# Mutational analysis of an antibody Fv against a bacterial FHA domain-containing protein

The target was an FHA domain-containing protein from a Verrucomicrobiales bacterium, possibly a single domain of it. The site spanned several strands and neighboring loops, with a mix of charged, polar and hydrophobic side chains.

Target sequence: MFFLCIYKGKERMIEVERRQIIIGRPSSSLGHPDLNLQPDKNVSRRHARIFLKDGCYWIEDLGSRLGVLVNGLRVKDPRRVTFGDRILIGRTEVRMVSTELQK

Starting Fv: VH: EVQLLESGGGLVRPGGSLRLSCAASEFTLRRYFMVWVRQAPGKGLEWVSAISGSGRIIYYADSVKSRFTISRDNSKNTLYLQMNSLRAEDTAVYYCARADTNLEYPIRLWGRGTLVTVSS VL: QSVLTQPPSVSAAPGQKVAVSCSGSSSLIDDFFVSWYQQLPGTAPKLLIYDDSKRPSGIPDRFSGSKSGTSATLGITGLQTGDEADYYCGTFDWDTNSYVFGGGTRLTVL

Predicted starting complex, target first:
Amino acid sequence: MFFLCIYKGKERMIEVERRQIIIGRPSSSLGHPDLNLQPDKNVSRRHARIFLKDGCYWIEDLGSRLGVLVNGLRVKDPRRVTFGDRILIGRTEVRMVSTELQK
Amino acid sequence: EVQLLESGGGLVRPGGSLRLSCAASEFTLRRYFMVWVRQAPGKGLEWVSAISGSGRIIYYADSVKSRFTISRDNSKNTLYLQMNSLRAEDTAVYYCARADTNLEYPIRLWGRGTLVTVSS
Amino acid sequence: QSVLTQPPSVSAAPGQKVAVSCSGSSSLIDDFFVSWYQQLPGTAPKLLIYDDSKRPSGIPDRFSGSKSGTSATLGITGLQTGDEADYYCGTFDWDTNSYVFGGGTRLTVL
Repeated sequence: MFFLCIYKGKERMIEVERRQIIIGRPSSSLGHPDLNLQPDKNVSRRHARIFLKDGCYWIEDLGSRLGVLVNGLRVKDPRRVTFGDRILIGRTEVRMVSTELQK
Repeated sequence: EVQLLESGGGLVRPGGSLRLSCAASEFTLRRYFMVWVRQAPGKGLEWVSAISGSGRIIYYADSVKSRFTISRDNSKNTLYLQMNSLRAEDTAVYYCARADTNLEYPIRLWGRGTLVTVSS
Repeated sequence: QSVLTQPPSVSAAPGQKVAVSCSGSSSLIDDFFVSWYQQLPGTAPKLLIYDDSKRPSGIPDRFSGSKSGTSATLGITGLQTGDEADYYCGTFDWDTNSYVFGGGTRLTVL
């Protein structure tokens, strides 16, 4: 799985190979998340997770301070996400990227 | 034992080319960001290049960009560094090393290094 | 010239303690975890400290790491002659998508 992360106009591609992906910032007590959104200090240490369930990807807010938006809509309960959805975490935009679109 | 073993170092003239290999034993490379780090004689460590587990995310130091090409063959459990247009300042011991699934994580496992000498 | 600054050398007698500093911008030292690498003479580097202060398995607790502001510190207590080595700090540089090392510090135990 590839993630396109956009923060303050800078794009970064991050590769993660896990069934459940914890999104956040690192801390000494909780360690490294699977998707590290530093330097965005508006991101909670355990902000959200993306997980595979019944052949679909889902996103869940893990009690973050600023919440999670998908295409501008706040996530209250776990919901489906797909390639191209715009996920806002802190001030970072995150998108799932298909490997076929990386050509 | 879990280890990384570099090969392919040697003496080459300026402007020449050399291909370094790094074989992993007792673990698979597939999931790891792999890096090349070099050290000129009597000098400090210099990061050279990194490649993601799939090979689709690649970074280079500015000093080697366009001249060096990092690659991997996960079916052969091997990392490569193709070095072209070599210069005297490329003379160094080249270490193969394993990060984790991302480059912001520490470099945990290091090979023993292979010497590249660029001299006329 | 590294963007991470270390003293070129430090020294102390066996049984004493030393600190090795590593300083840089807040985008390097504050924003990302600092690691420390030990290079014994004639050998490859090895990971000594990660995540600012954590020790990998097999590293004795007389090696410690800390971070304050834009400076990270490697502490070594109970110095032994076998600790004589080069020590490098390292971190991720978000601005360039690269990993950077400090210039290195030679520890002499005398």

All structures were computed, and every statement about binding is a prediction from a modeled interface, not a measurement. Each variant was made from the best design so far, called the template, and compared with it. Residues are numbered sequentially along each chain, and those of the binder are marked heavy or light.

## Variant 1

The binder with heavy S54A, Y59H and N102D was predicted to be a far weaker hit than the template. Heavy S54 in CDR-H2 had hydrogen-bonded to target E15 through both side chain and backbone, while heavy Y59 and N102 had only grazed target M13 and I14, respectively. Alanine lacks the serine hydroxyl, but the variant could not be placed reliably on the target, so the cause remained unresolved. The mutations were discarded.

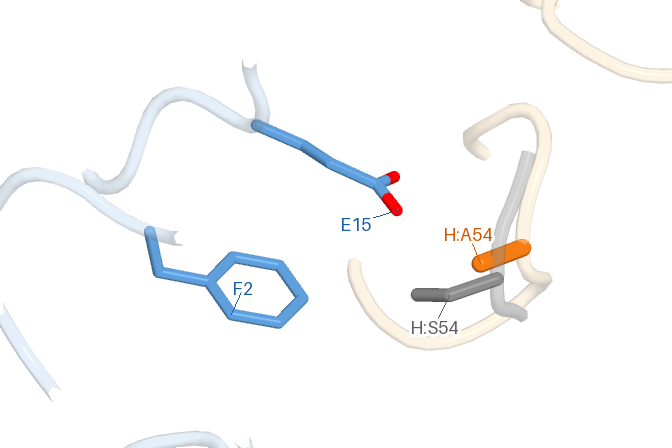
Heavy S54A with target F2 and E15, showing the old side chain in gray, the new one in orange and target residues in blue. Dashes in these pictures mark polar contacts in a single prediction; only those that persist from model to model count as bonds in the text.

## Variant 2

In the model, the light D30Q and F33H variant seemed to bind less strongly than the template. Light F33 in CDR-L1 had rested against target P26, S27 and H32, whereas histidine reached only P26. Light position 30 stayed at the margin of target K41, and heavy R56 lost contact with target T99. The more polar ring may have covered this loop less well, although its effect was not isolated. The template was retained.

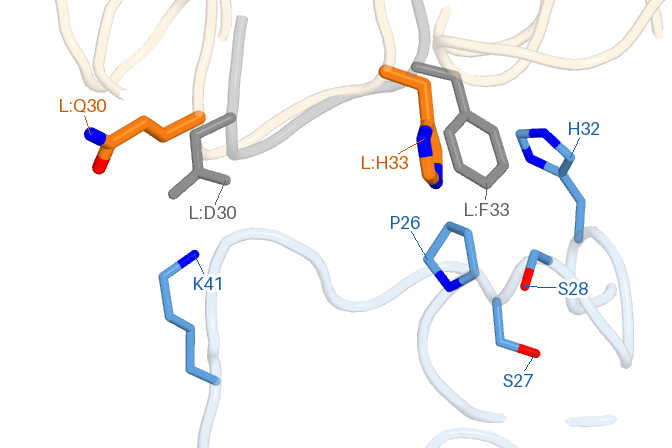
Light F33H and D30Q with target P26, S27, S28, H32 and K41.

## Variant 3

Heavy R31K and E104F were expected to leave affinity about intact. Heavy E104 in CDR-H3 had formed a salt bridge with target R12 and a hydrogen bond with target N36, and heavy R31 had sat near the like-charged target R18. Neither replacement made a lasting contact, and heavy Y105 lost its hold on target H32 and P33. Reduced repulsion and a new hydrogen bond from heavy N102 to the target D34 backbone may have offset the losses. Neither mutation was kept.

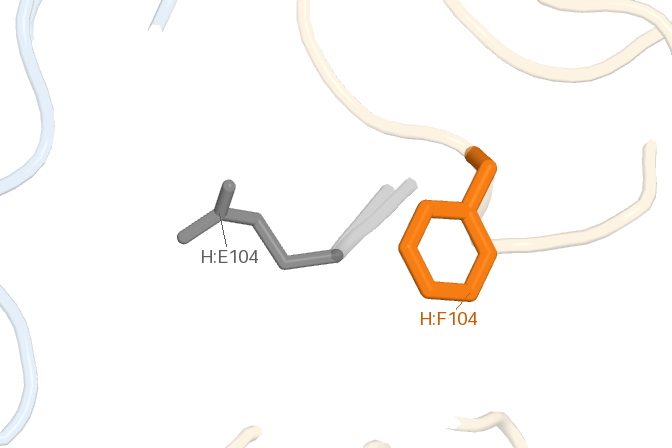
Heavy E104F, with the old binder laid onto the new pose and no target residue close enough to draw.

## Variant 4

With light W94Q, predicted binding was essentially unaffected. The CDR-L3 tryptophan had lain against target Y7, K10 and P39, with a backbone hydrogen bond to K10. Glutamine only brushed the surface, and the salt bridge from light D31 to target K41 also disappeared. The contacts did not explain why these losses were tolerated. Tryptophan stayed in the template.

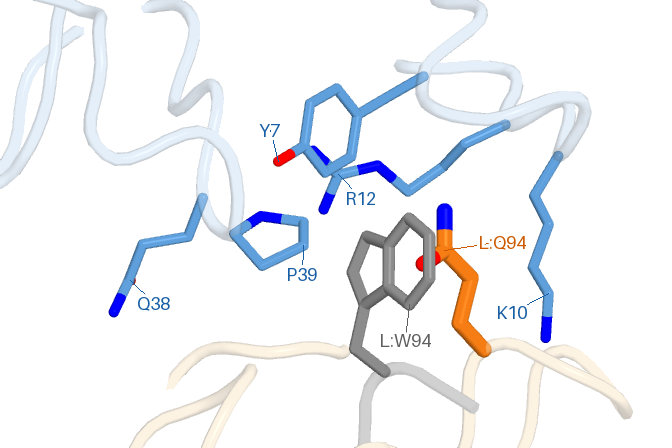
Light W94Q with target Y7, K10, R12, Q38 and P39.

## Variant 5

The binder with heavy Y105F and light N97Y was modeled as a hit comparable to the template. Without its hydroxyl, heavy residue 105 lost a hydrogen bond to the target P33 backbone, but its ring still met target H32 and now also N36. Light Y97 leaned on target R12, which asparagine had scarcely reached. Added packing may have balanced the lost bond, and the pair was not adopted.

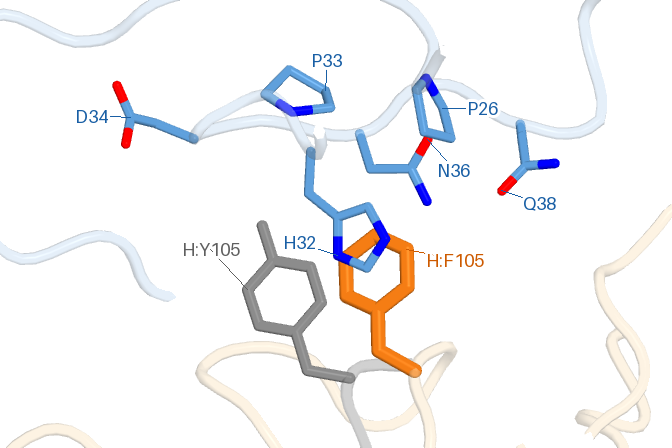
Heavy Y105F with target residues including H32, P33 and N36.

## Variant 6

The heavy T101K and Y105N variant appeared in the model to bind about as strongly as the template. Heavy T101 had only skirted target E15, whereas lysine formed a salt bridge with target D34 but also approached the positive R18. Heavy N105 hydrogen-bonded to target H32, replacing the tyrosine's packing there and its bond to target P33. Gains and costs plausibly canceled, and the template stood.

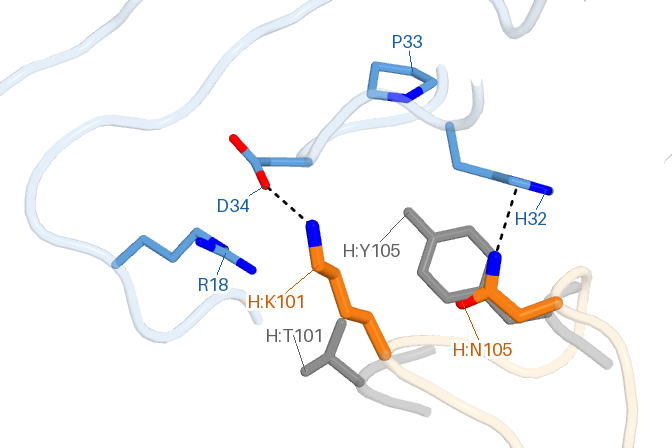
Heavy Y105N and T101K with target R18, H32, P33 and D34.

## Variant 7

Heavy R31L and I57N with light F92Y were expected to lower affinity sharply. Heavy I57 had nestled among target F2, M13, I14 and E15, light F92 had lain against target R12, and heavy R31 had been near target R18. No dependable pose emerged for the variant. Placing polar asparagine on a largely hydrophobic strand surface was a plausible cause, though inseparable from the other mutations. All were dropped.

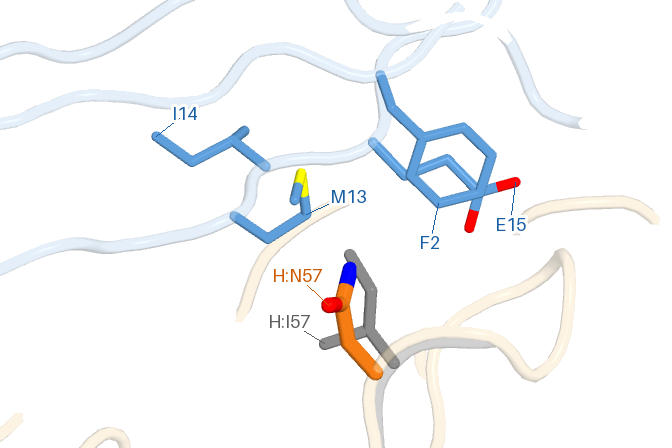
Heavy I57N, with the variant laid onto the earlier design's pose beside target F2, M13, I14 and E15.

## Variant 8

With heavy R56K and light F32Y and F33L, predicted binding improved greatly. Heavy K56 stayed against target F2 and touched L101 in place of T99. Light Y32 kept its contact with target Q38 and added a hydrogen bond to that residue's backbone. Light L33 retained target P26, S27 and H32 and also reached G31, while light D52 gained a hydrogen bond to target S28.

A branched, nonpolar side chain may have fitted this loop better than phenylalanine or histidine, but no single mutation could be credited. This variant became the template.

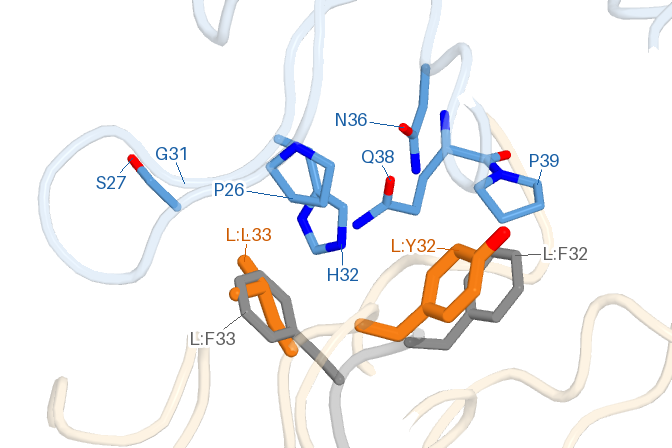
Light F33L and F32Y with target residues including P26, S27, G31, H32 and Q38.

## Variant 9

The binder with light Y32F and N97D was predicted to be a stronger hit than the template. The restored light F32 gave up the hydrogen bond to target Q38 but lay against both Q38 and P39. Light D97 formed a salt bridge with target K10, which asparagine had only grazed, and light D30 gained one with target K41. Pairing acids with these lysines may have driven the gain, and the tyrosine hydroxyl appeared dispensable. Both mutations were carried forward.

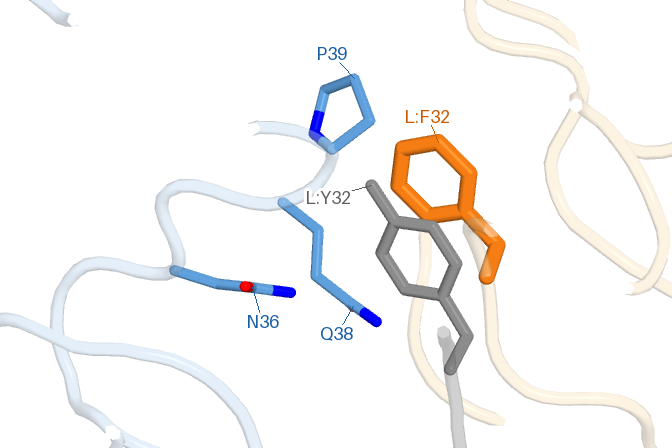
Light Y32F with target N36, Q38 and P39.

## Variant 10

In the model, the light F32G variant seemed to bind less strongly than the template. Removing the ring left only a faint contact with target Q38 and none with P39. The salt bridges from light D30 to target K41 and from heavy E104 to target R12 also vanished. This single mutation suggested that the ring both covered the loop and helped position other contacts. Phenylalanine was retained.

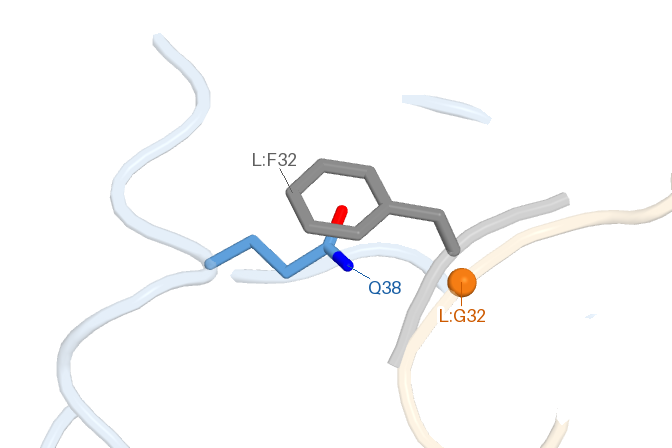
Light F32G beside target Q38, with the old binder laid onto the new pose.

## Variant 11

Heavy R31N was expected to leave affinity largely intact. In this template, the CDR-H1 arginine had hydrogen-bonded to the backbone of target E17. Asparagine made no persistent contact, and heavy R30 lost its salt bridge with the same glutamate. These polar contacts probably contributed little overall, and the mutation was not kept.

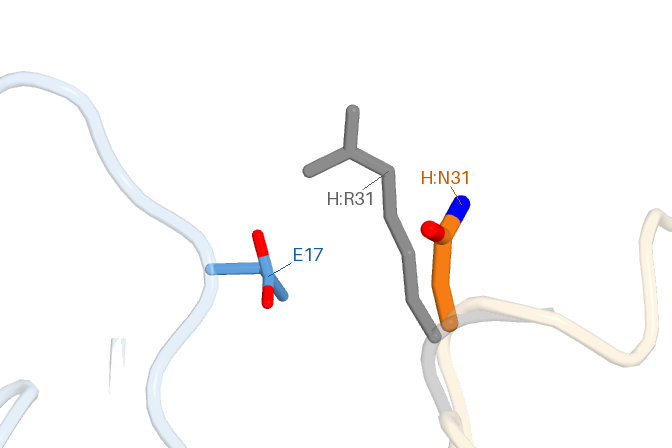
Heavy R31N with target E17.

## Variant 12

With heavy K56R and E104F and light D31G, predicted binding suffered severely. Heavy R56 kept target F2 and added contacts with L101 and the T99 backbone, but heavy F104 lost the glutamate's bonds to target R12 and N36. Light G31 preserved a backbone hydrogen bond to target Q38 while losing the P39 contact and the K41 salt bridge. Because heavy E104F had been tolerated in variant 3, loss of light D31 was a reasonable suspect, although the backgrounds differed. The variant was set aside.

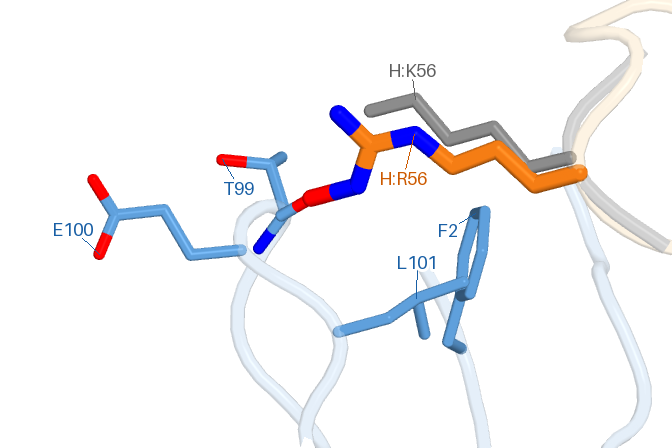
Heavy K56R with target F2, T99, E100 and L101.

## Variant 13

The binder with heavy S52R was modeled as a weaker hit than the template. Serine had hydrogen-bonded to target E15, and arginine engaged that residue through a salt bridge, packing and a bond to its backbone. However, heavy I57 lost contact with target I14 and E15, as did heavy Y105 with target H32. The bulkier side chain probably disturbed packing worth more than the new charge pair. Serine was retained.

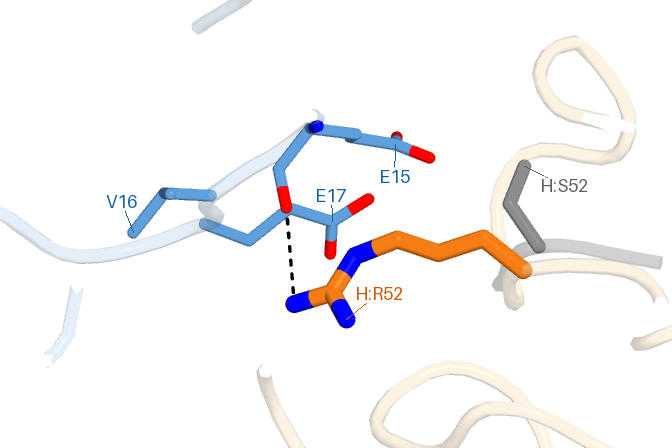
Heavy S52R with target E15, V16 and E17.

## Variant 14

The variant with heavy S54A and light K54T and F92E appeared in the model to bind far less strongly than the template. Heavy A54 kept only the backbone hydrogen bond to target E15, and light T54 lost the lysine's hydrogen bond and packing at target S28. Light E92 replaced ring contact with a salt bridge to target R12, while heavy E104 lost its own bridge to that arginine. Weakened attachment at two separate patches may have been responsible. None of the mutations was adopted.

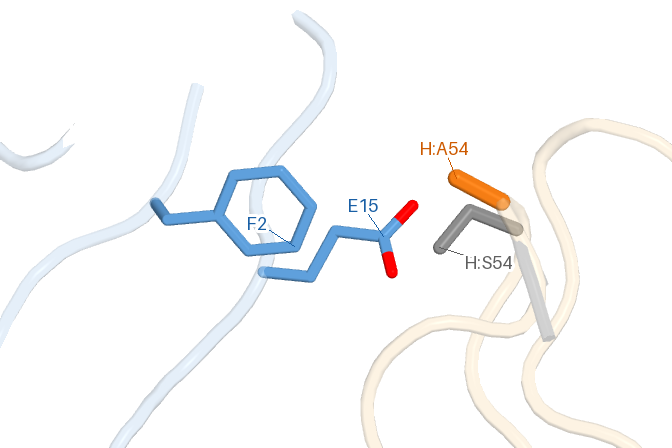
Heavy S54A with target F2 and E15.

## Variant 15

Heavy E104K was expected to raise affinity. The charge reversal removed the salt bridge with target R12, but lysine lay along target N36 and Q38 and hydrogen-bonded to both backbones. Heavy Y105 gained a hydrogen bond to target N36, while light F92 lost contact with target R12. A long side chain able to donate hydrogen bonds to backbone carbonyls apparently suited this loop better than glutamate or phenylalanine. The mutation entered the template.

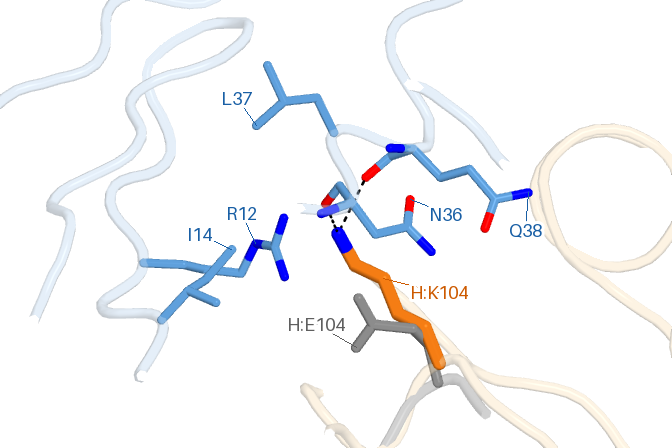
Heavy E104K with target R12, I14, N36, L37 and Q38.

## Variant 16

With heavy G53N, predicted binding was about unchanged. Glycine had only brushed target E15, and asparagine made similarly faint contact with target E15 and E17. Light F92 regained target R12, and heavy R31 no longer sat near target R18. The position seemed to have room for asparagine without offering it a firm partner, and glycine was kept.

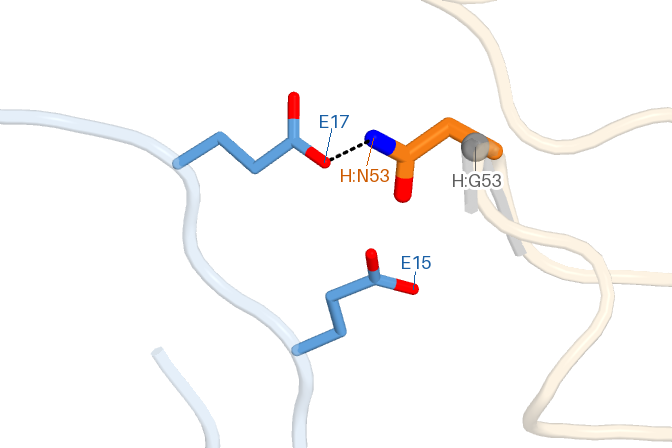
Heavy G53N with target E15 and E17.

## Final design and target preferences

Variant 15 was the best design overall, with a confidently modeled interface and far better predicted binding than the start. It carried heavy R56K and E104K and light F33L and N97D.

Final Fv: VH: EVQLLESGGGLVRPGGSLRLSCAASEFTLRRYFMVWVRQAPGKGLEWVSAISGSGKIIYYADSVKSRFTISRDNSKNTLYLQMNSLRAEDTAVYYCARADTNLKYPIRLWGRGTLVTVSS VL: QSVLTQPPSVSAAPGQKVAVSCSGSSSLIDDFLVSWYQQLPGTAPKLLIYDDSKRPSGIPDRFSGSKSGTSATLGITGLQTGDEADYYCGTFDWDTDSYVFGGGTRLTVL

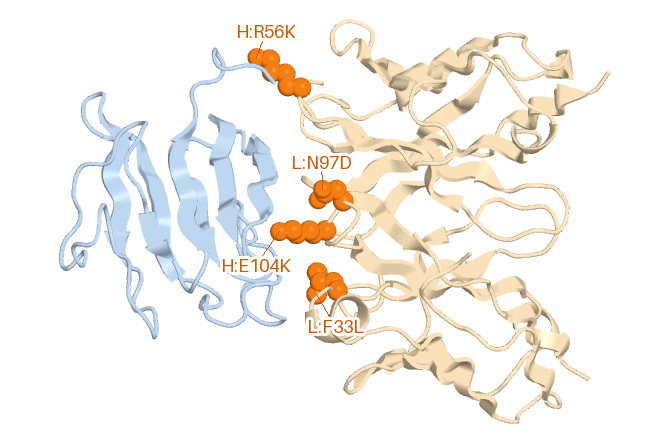
The whole final complex, with the target in pale blue, the binder in pale orange and side chains that differ from the start as orange spheres.

On the target's strands, the predictions favored small hydrogen-bonding residues at heavy 52 and 54 beside target E15, and hydrophobic heavy I57 over target F2, M13 and I14. Heavy K56 also rested on target F2. Of these positions, only heavy 52 was tested alone.

Along target N36 to P39, single mutations supported lysine at heavy 104 and an aromatic ring at light 32. Combined mutations pointed less firmly to leucine at light 33 against target P26, lysine at light 54 beside target S28, and acids at light 30 and 31 facing target K41. Light D97 accompanied a gain, although its salt bridge to target K10 was not among the final contacts. Heavy 31, 53 and 105 and light 94 tolerated some substitution.

The predictions disfavored bulky arginine at heavy 52, despite its salt bridge, and glycine at light 32. Heavy S54A and I57N and light D31G, K54T and F92E warranted caution, since each appeared only in combinations predicted to bind far more weakly.